Student: How does a binder grip a surface where greasy methionines lie among charged side chains? That is the problem at this site on a heme oxygenase from Paracoccaceae.

The target is: MLDPVTASTDAAAPSLRAALRSDTRPAHEALDMRISPLNLLIAERRDAFCRIHRLGFSTLRAACGGQAAEATGALRRILTVLDEGLCDTAPDAPLPAPRLHPDAVAYLVLGSQMGTEMMRRGLPEDQQTGYFGQEPDMEAWRAFCKRMGGIDSTTPEAARILSDANRAFAIFAAAADRILMLDAQETLLAQAS

The starting minibinder, 63 residues long, is: LSELTPEEKEEFERRFKKFKKRLLKDHPEAKEDPGLLAHLFYQHPEVFAMIVEEIIEKRKARR

Folding the sequences together gives this model.
């Protein structure tokens, strides 16, 4: 039990925390491939990044009825900050989405805060504002991870949480596709030369 | 972040610098491209939380 297993022994009942990380990695990478071309040093590209996340998080909020376990407060605060930073950009209606398990949404919300903090550290200090200036909810993250670490990943509910976490990443990928399509249309309308 | 003492923040920064050095060894083009660096960091969301969690667990063990 104390020995971490790095070989292909995923059937050895890893915790739900470990399974969440490993099972969602392909979806996270697919999402990053969509947003990595956005040069965050360019204000319009940072705005597109934020529009993607506003659409993604508002869709997740609708999909879980605003109940995201330990992340409920963080989700509310994230959307507040995104709405403030994008006050001149009309909100997009949430994407169509199935109902999602609150724990899957919590993973996305809290994991996104960890990723955003990492990303912020790569940005110049004068650009660490708004969405990129938020502090992660470390207490909620630690509580969530402790709870997930105590759950056997092989139960039916764990399987649903894993499936819904991947759906939540797919929602962000769809949000990216929508916003980047709209951005391309706006560019064409503003300048045809 | 605000949960850490100044000494713990210094330890965090030291450990984060080690991670950054390793990442830049694998991606030397990011040394002069902050946009790329930010996205490479984004691919490792667990690093921030792991370092903070380990520092906090170390504090709790010392009591």
């Amino acid at each position: 039990m104390l020995d971490p297993v790095t070989a292909s022994t995923d059937a050895a009942a890893p915790s739900l925390r470990a399974a969440l990380r490993s099972d969602t990695r392909p979806a996270h990478e697919a999402l990053d491939m969509r947003i990595s071309p956005l040069n965050l040093l360019i204000a319009e590209r940072r705005d597109a990044f934020c529009r993607i996340h506003r659409l993604g998080f508002s869709t997740l909020r609708a999909a879980c009825g605003g109940q995201a376990a330990e992340a409920t407060g963080a989700l509310r605060r994230i959307l507040t900050v995104l709405d403030e930073g994008l006050c001149d950009t009309a909100p997009d209606a949430p994407l169509p989405a199935p109902r999602l398990h609150p724990d899957a949404v919590a993973y996305l919300v809290l994991g996104s805060q960890m990723g955003t903090e990492m990303m912020r550290r790569g940005l110049p200090e004068d650009q660490q504002t708004g969405y990129f200036g938020q502090e992660p909810d470390m207490e909620a993250w630690r509580a969530f991870c402790k709870r997930m670490g105590g759950i056997d990943s092989t139960t039916p509910e764990a399987a649903r949480i894993l499936s819904d976490a991947n759906r939540a990443f797919a929602i962000f990928a769809a949000a990216a596709d929508r916003i980047l399509m709209l951005d391309a249309q706006e560019t064409l309308l503003a300048q045809a030369s | 972040l605000s949960e850490l003492t100044p000494e713990e923040k210094e330890e965090f920064e030291r450990r984060f610098k080690k991670f950054k050095k390793r990442l830049l060894k694998d991606h030397p083009e990011a040394k002069e491209d902050p946009g790329l660096l930010a996205h490479l960091f984004y691919q490792h969301p667990e690093v921030f939380a792991m370092i903070v969690e380990e520092i906090i667990e170390k504090r709790k063990a010392r009591r």

Tutor: It has to cover the nonpolar patches without stranding charges away from water. All the structures and binding effects here are computed, and would take experiments to confirm. Mutations are always in the binder, and each step is compared with the current lead, the best design so far.

Student: First is Phe48Lys. In helix 4, Phe48 rests against target Met114, Glu117, Met118, Pro136 and Met138. I claim the variant and the starting design bind about equally. True or false?

Tutor: False; predicted binding is far worse. No reliable pose emerges, but burying a charge among methionines is probably costly.

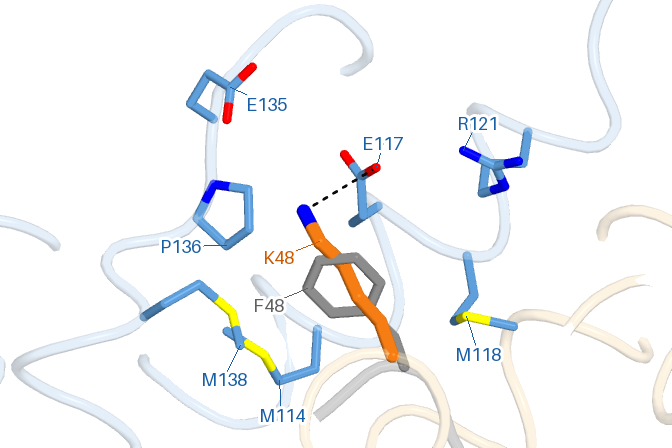
Phe48Lys near target Met114, Met118 and Met138, with the old side chain gray, the new one orange and target residues blue. These views use one predicted model apiece and draw its polar contacts as dashes; only those that persist from model to model count as bonds in the text.

Student: Binder Gln43 hydrogen-bonds to target Asp32. Would Gln43Arg be a gain or a loss?

Tutor: Neither, as modelled, so Gln43 stays. Arginine makes a salt bridge to Asp32, perhaps just trading one polar contact for another.

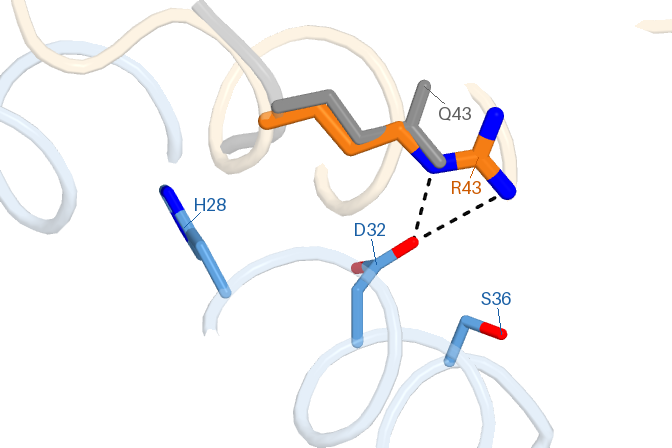
Gln43Arg with target His28, Asp32 and Ser36.

Student: Next is Tyr42Phe + Glu53Tyr. Tyr42 touches target Ile35, Gly115 and Met119, while Glu53 pairs with target Arg17. Is binding unaffected?

Tutor: No, it is predicted to drop. The binder's placement becomes uncertain, and I cannot separate the lost hydroxyl from the lost charge.

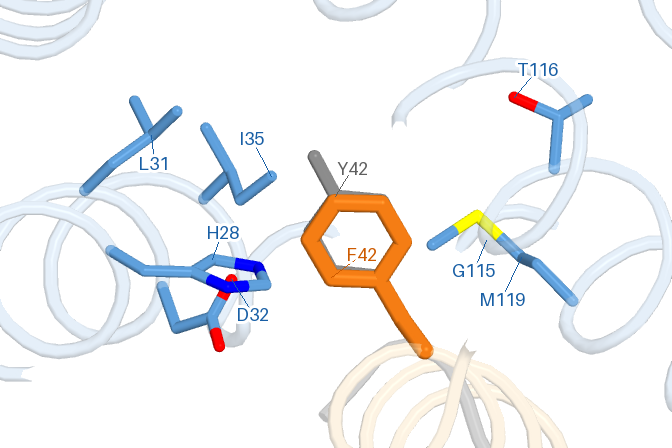
Tyr42Phe with target Ile35, Gly115 and Met119.

Student: In helix 1, binder Phe19 leans on target Met118. Characterise the effect of Phe19Leu.

Tutor: Unfavourable: computed binding suffers. There is no dependable pose to inspect, though the smaller leucine may cover the methionine less well.

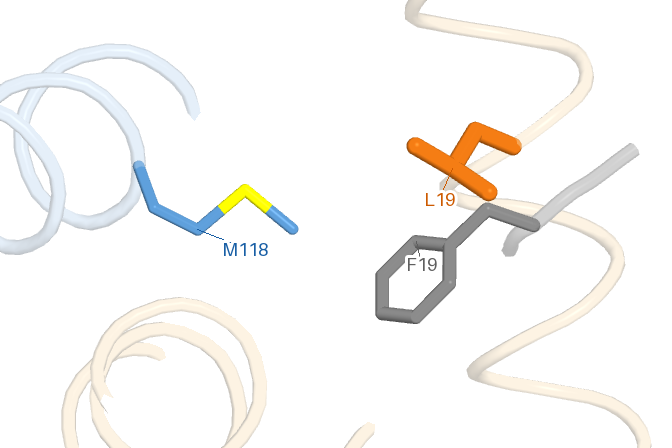
Phe19Leu beside target Met118.

Student: Is Phe48Tyr, back among the target's methionines, likely to make the binder stickier?

Tutor: Yes, it is predicted to be stickier and becomes the current lead. Tyr48 keeps target Glu117, Met118, Pro136 and Met138 but leaves Met114. Elsewhere, binder Ala49 reaches target Met138, and binder Glu53 switches from target Arg17 to Arg142. The ring plausibly preserves packing while the helix settles differently; no hydrogen bond from the hydroxyl explains the gain.

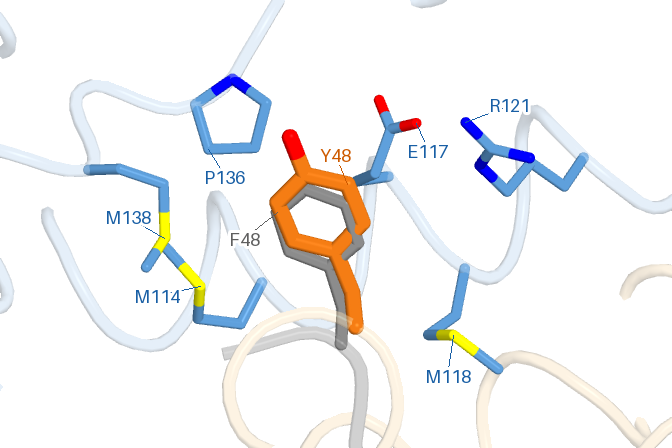
Phe48Tyr with target Glu117, Met118, Pro136 and Met138.

Student: Binder Met50 touches target Leu2. Would Met50Glu make a stronger or weaker candidate?

Tutor: Stronger, the prediction suggests, and it is carried forward. Glu50 has no lasting target partner, so the contacts do not explain why.

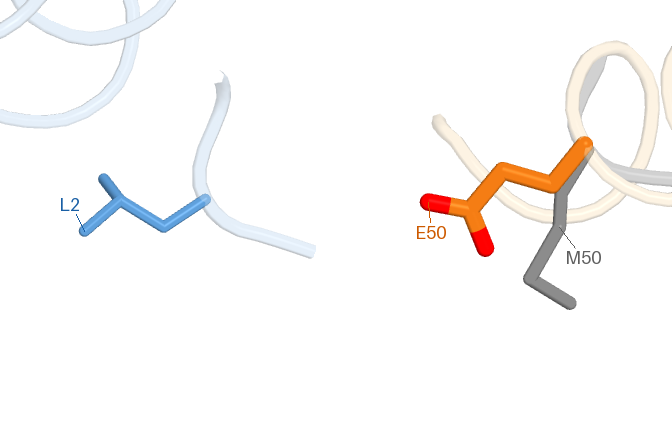
Met50Glu near target Leu2.

Student: Take His44Asn + Tyr48Phe. Loop residue His44 grazes target Met118, and Tyr48 sits against target Met118 and Met138. This binds about as well as the current lead: true or false?

Tutor: False; it is expected to bind worse. Asn44 still only brushes Met118, while Phe48 regains target Met114. Binder Ala49 and Glu53 lose their new partners, which fits undoing the tyrosine's benefit, though Asn44 may contribute.

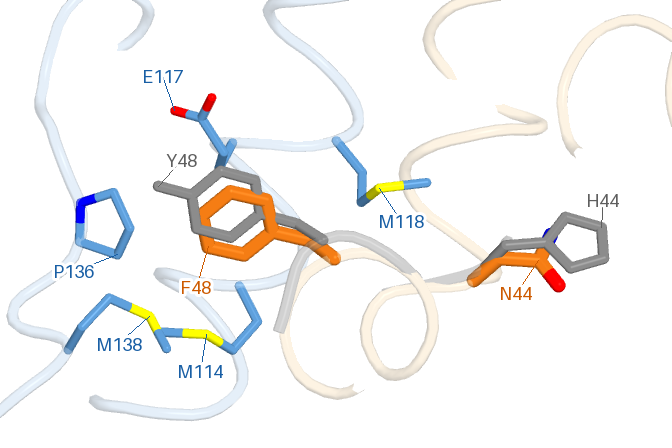
His44Asn + Tyr48Phe with target Met114, Met118 and Met138.

Student: Binder Val47 and Tyr48 both contact target Met118. Is Val47Ile + Tyr48Arg a gain or a loss?

Tutor: A large predicted loss, with no trustworthy pose. As with lysine, I suspect the charge at position 48, but Ile47 is not tested alone.

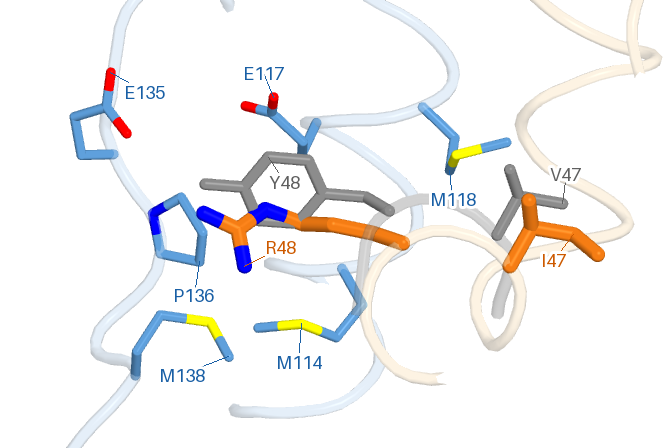
Val47Ile + Tyr48Arg with target Glu117, Met118 and Met138.

Student: In helix 3, Gly35 skims target Asn39 and Leu41, while His39 touches target Ser36 and hydrogen-bonds to the target's Leu38 backbone. Would Gly35Asn + His39Arg leave binding unaffected?

Tutor: No, modelled binding rises, and both join the current lead. Asn35 nestles against target Asn39 and Leu41 and hydrogen-bonds to the target's Leu40 backbone. Arg39 bonds to the backbone of target Ser36, and binder Glu3 gains a salt bridge to target Arg142. A better hold on the target's loop may help, but neither mutation earns sole credit.

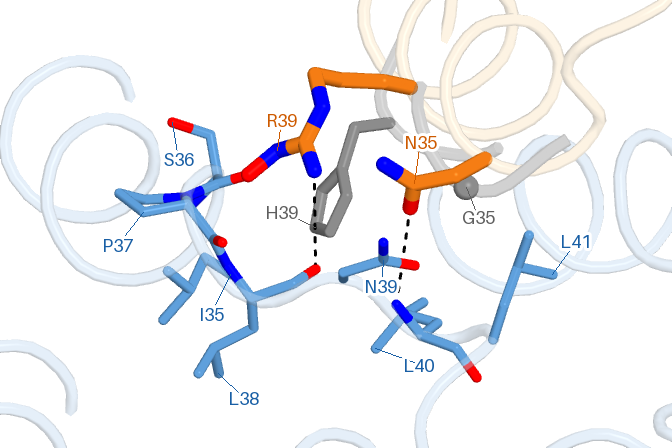
Gly35Asn + His39Arg with target Ser36, Asn39, Leu40 and Leu41.

Student: Binder Glu32, in helix 2, has no persistent target contact. How would you characterise Glu32Gly?

Tutor: Neutral: predicted binding is essentially unaltered, and Glu32 stays. Glycine finds no partner either, as seems natural away from the interface.

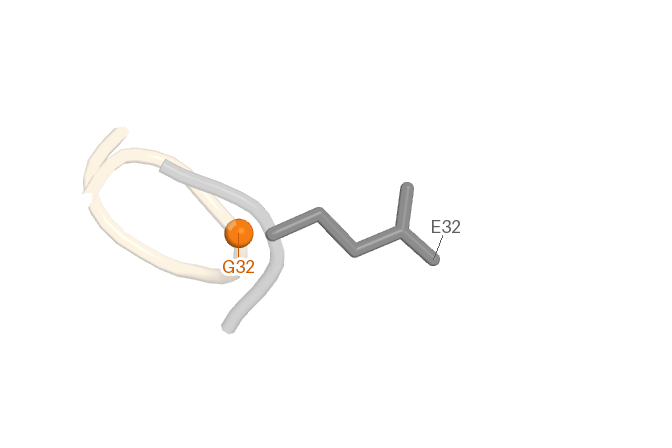
Glu32Gly, with no target residue close enough to draw.

Student: Binder Asn35 holds the target's loop, and binder Glu53 pairs with target Arg142. Is Asn35Ser + Glu53Trp likely to be stickier?

Tutor: No, it is predicted to be far less sticky. Ser35 hydrogen-bonds to target Asn39, and Trp53 lies against target Arg142 and Cys145. These apparently fail to replace the backbone bond and salt bridge, though either mutation could dominate.

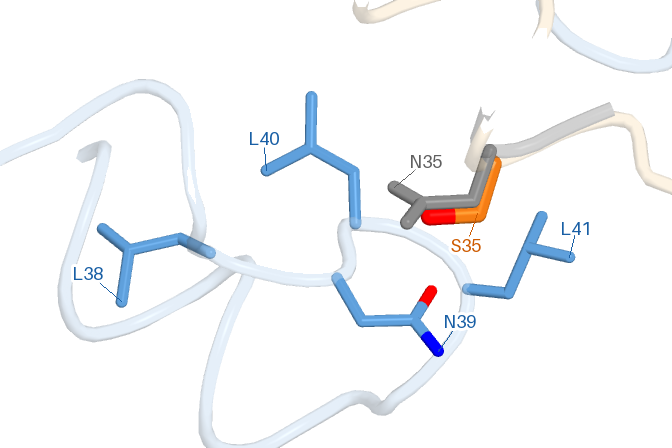
Asn35Ser with target Asn39, Leu40 and Leu41.

Student: Binder Val52 touches target Met138. Is Val52Trp a stronger or weaker candidate?

Tutor: Weaker, by prediction. Tryptophan reaches target Arg142 as well, but binder Glu3 loses its salt bridge there, and binder Phe12 and Ala49 lose packing. The bulky ring may displace other contacts.

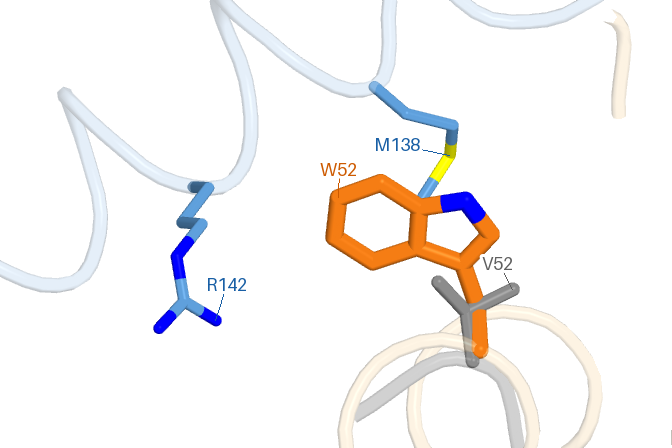
Val52Trp with target Met138 and Arg142.

Student: Asn35Gly + Tyr48Phe restores the starting residues facing the target's loop and methionine patch. True or false: it matches the current lead?

Tutor: False; computed binding is worse. Gly35 hardly reaches the loop, and although Phe48 regains target Met114, binder Ala49 again loses target Met138. Both reversions may cost something.

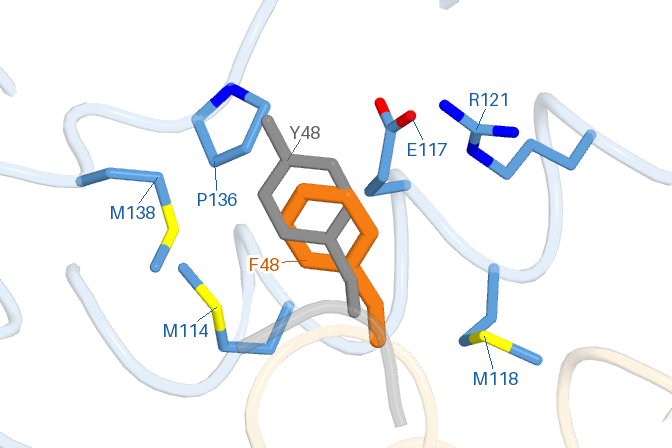
Tyr48Phe with target Met114, Met118 and Met138.

Student: And Asn35His, replacing the residue that touches target Asn39, Leu40 and Leu41: gain or loss?

Tutor: Neither, in the prediction, so Asn35 stays. Histidine keeps only target Asn39, which suggests the backbone hydrogen bond is not essential.

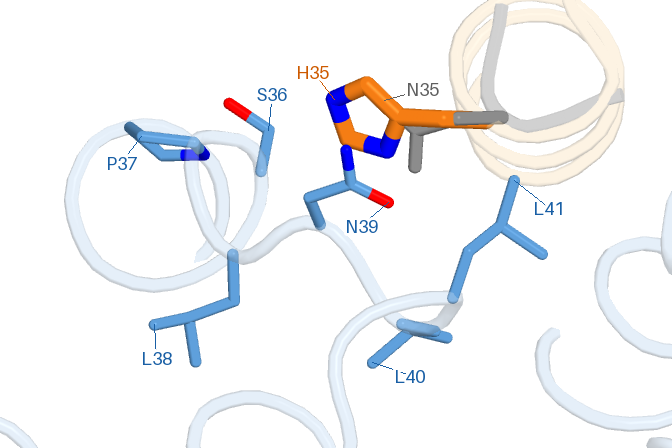
Asn35His with target Asn39, Leu40 and Leu41.

Student: Binder Phe16, in helix 1, covers target Met118 and Arg121. Is it true that Phe16His leaves binding unaffected?

Tutor: No, predicted binding drops sharply. Histidine touches the same residues, but its more polar ring probably suits them poorly. Elsewhere, contacts with target Leu41, Pro124 and Arg142 slip away.

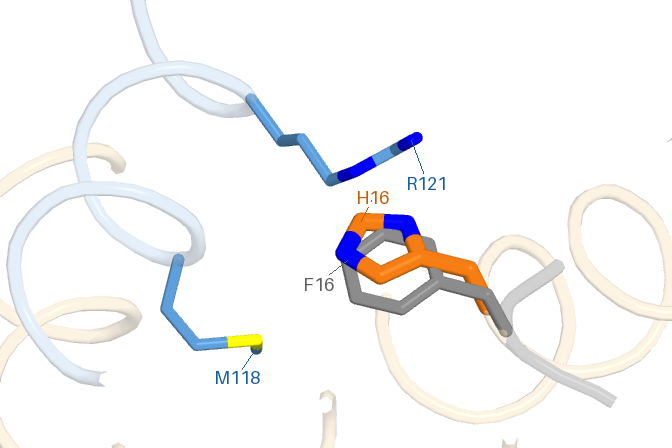
Phe16His with target Met118 and Arg121.

Student: Characterise Glu3Arg + Pro34Met. Loop residue Glu3 pairs with target Arg142 but lies near the like charge of target Glu139. Pro34, in helix 3, touches target Leu41 and Pro124.

Tutor: Strongly unfavourable for modelled binding. Arg3 forms a salt bridge with target Glu139 and Met34 keeps proline's partners, so the contacts offer little explanation. Losing proline's rigidity is one possibility.

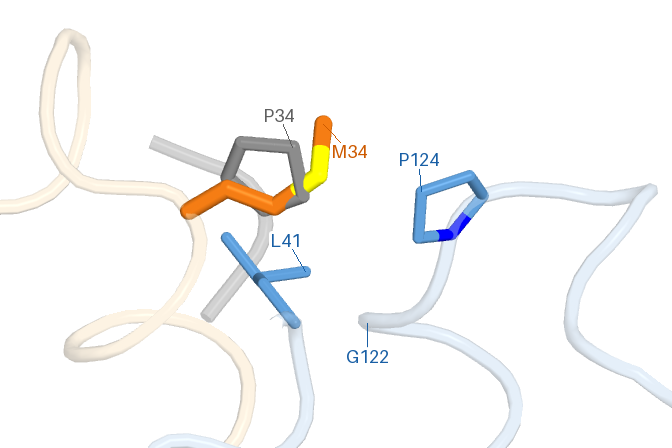
Pro34Met with target Leu41, Gly122 and Pro124.

Student: Binder Glu3 sits by those same charges, and binder Arg39 bonds to target Ser36. Is Glu3Met + Arg39Phe likely to be stickier?

Tutor: Yes, stickier by prediction, and it becomes the current lead. Met3 lies against target Met138 and Arg142, while Phe39 nests among target Ile35, Ser36, Leu40, Phe49 and Met119. Burying more nonpolar surface probably helps, though each mutation's share is unknown.

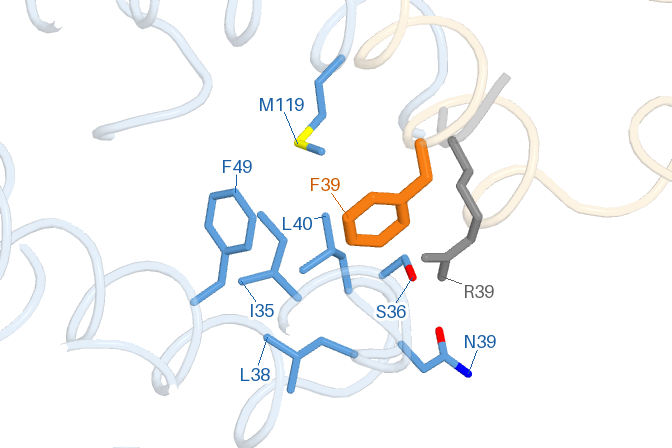
Arg39Phe with target Ile35, Leu40, Phe49 and Met119.

Student: Binder His44 still grazes target Met118, and binder Tyr48 spans target Glu117, Met118, Pro136 and Met138. Is His44Phe + Tyr48Ile stronger or weaker?

Tutor: Neither; it is modelled as equivalent, so the current lead stands. Phe44 makes only glancing contact, and Ile48 keeps target Glu117 and Met118. An uncharged aliphatic side chain seems tolerable at 48, at least alongside Phe44.

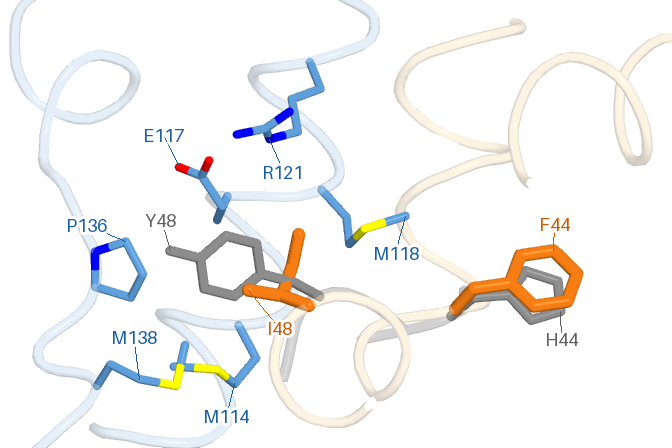
His44Phe + Tyr48Ile with target Glu117, Met118 and Met138.

Student: Which design comes out best overall?

Tutor: The one carrying Glu3Met + Gly35Asn + His39Phe + Phe48Tyr + Met50Glu. It is predicted to bind far better than the start, with a confidently modelled interface.

Its sequence is: LSMLTPEEKEEFERRFKKFKKRLLKDHPEAKEDPNLLAFLFYQHPEVYAEIVEEIIEKRKARR

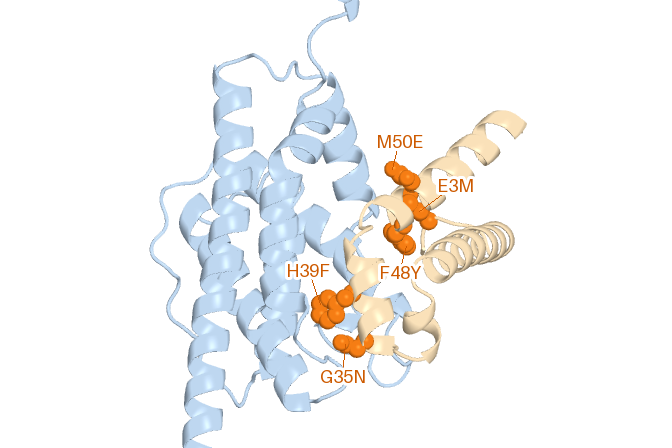
The whole final complex, target pale blue and binder pale orange, with side chains that differ from the start as orange spheres.

Student: So what does this target want from a binder?

Tutor: The predictions favor nonpolar cover for its methionines. Binder Phe16 and Phe19 lie over target Met118 and outperform histidine and leucine, respectively, with binder Phe41, Tyr42 and Val47 extending the cover. Position 48 prefers a sizeable uncharged side chain, with tyrosine ahead of phenylalanine. Binder Phe39 fits the hydrophobic patch around target Ile35 and Met119, and binder Met3 reaches target Met138, though their evidence is joint.

Around that core, they favor asparagine or histidine at binder position 35 against the target's loop, glutamate over methionine at 50, and compact valine at 52. Keeping binder Pro34, and Glu53 opposite target Arg142, looks prudent, although each is changed only in paired mutations. They argue against positive charge at 48, a polar ring at 16 and tryptophan's bulk at 52.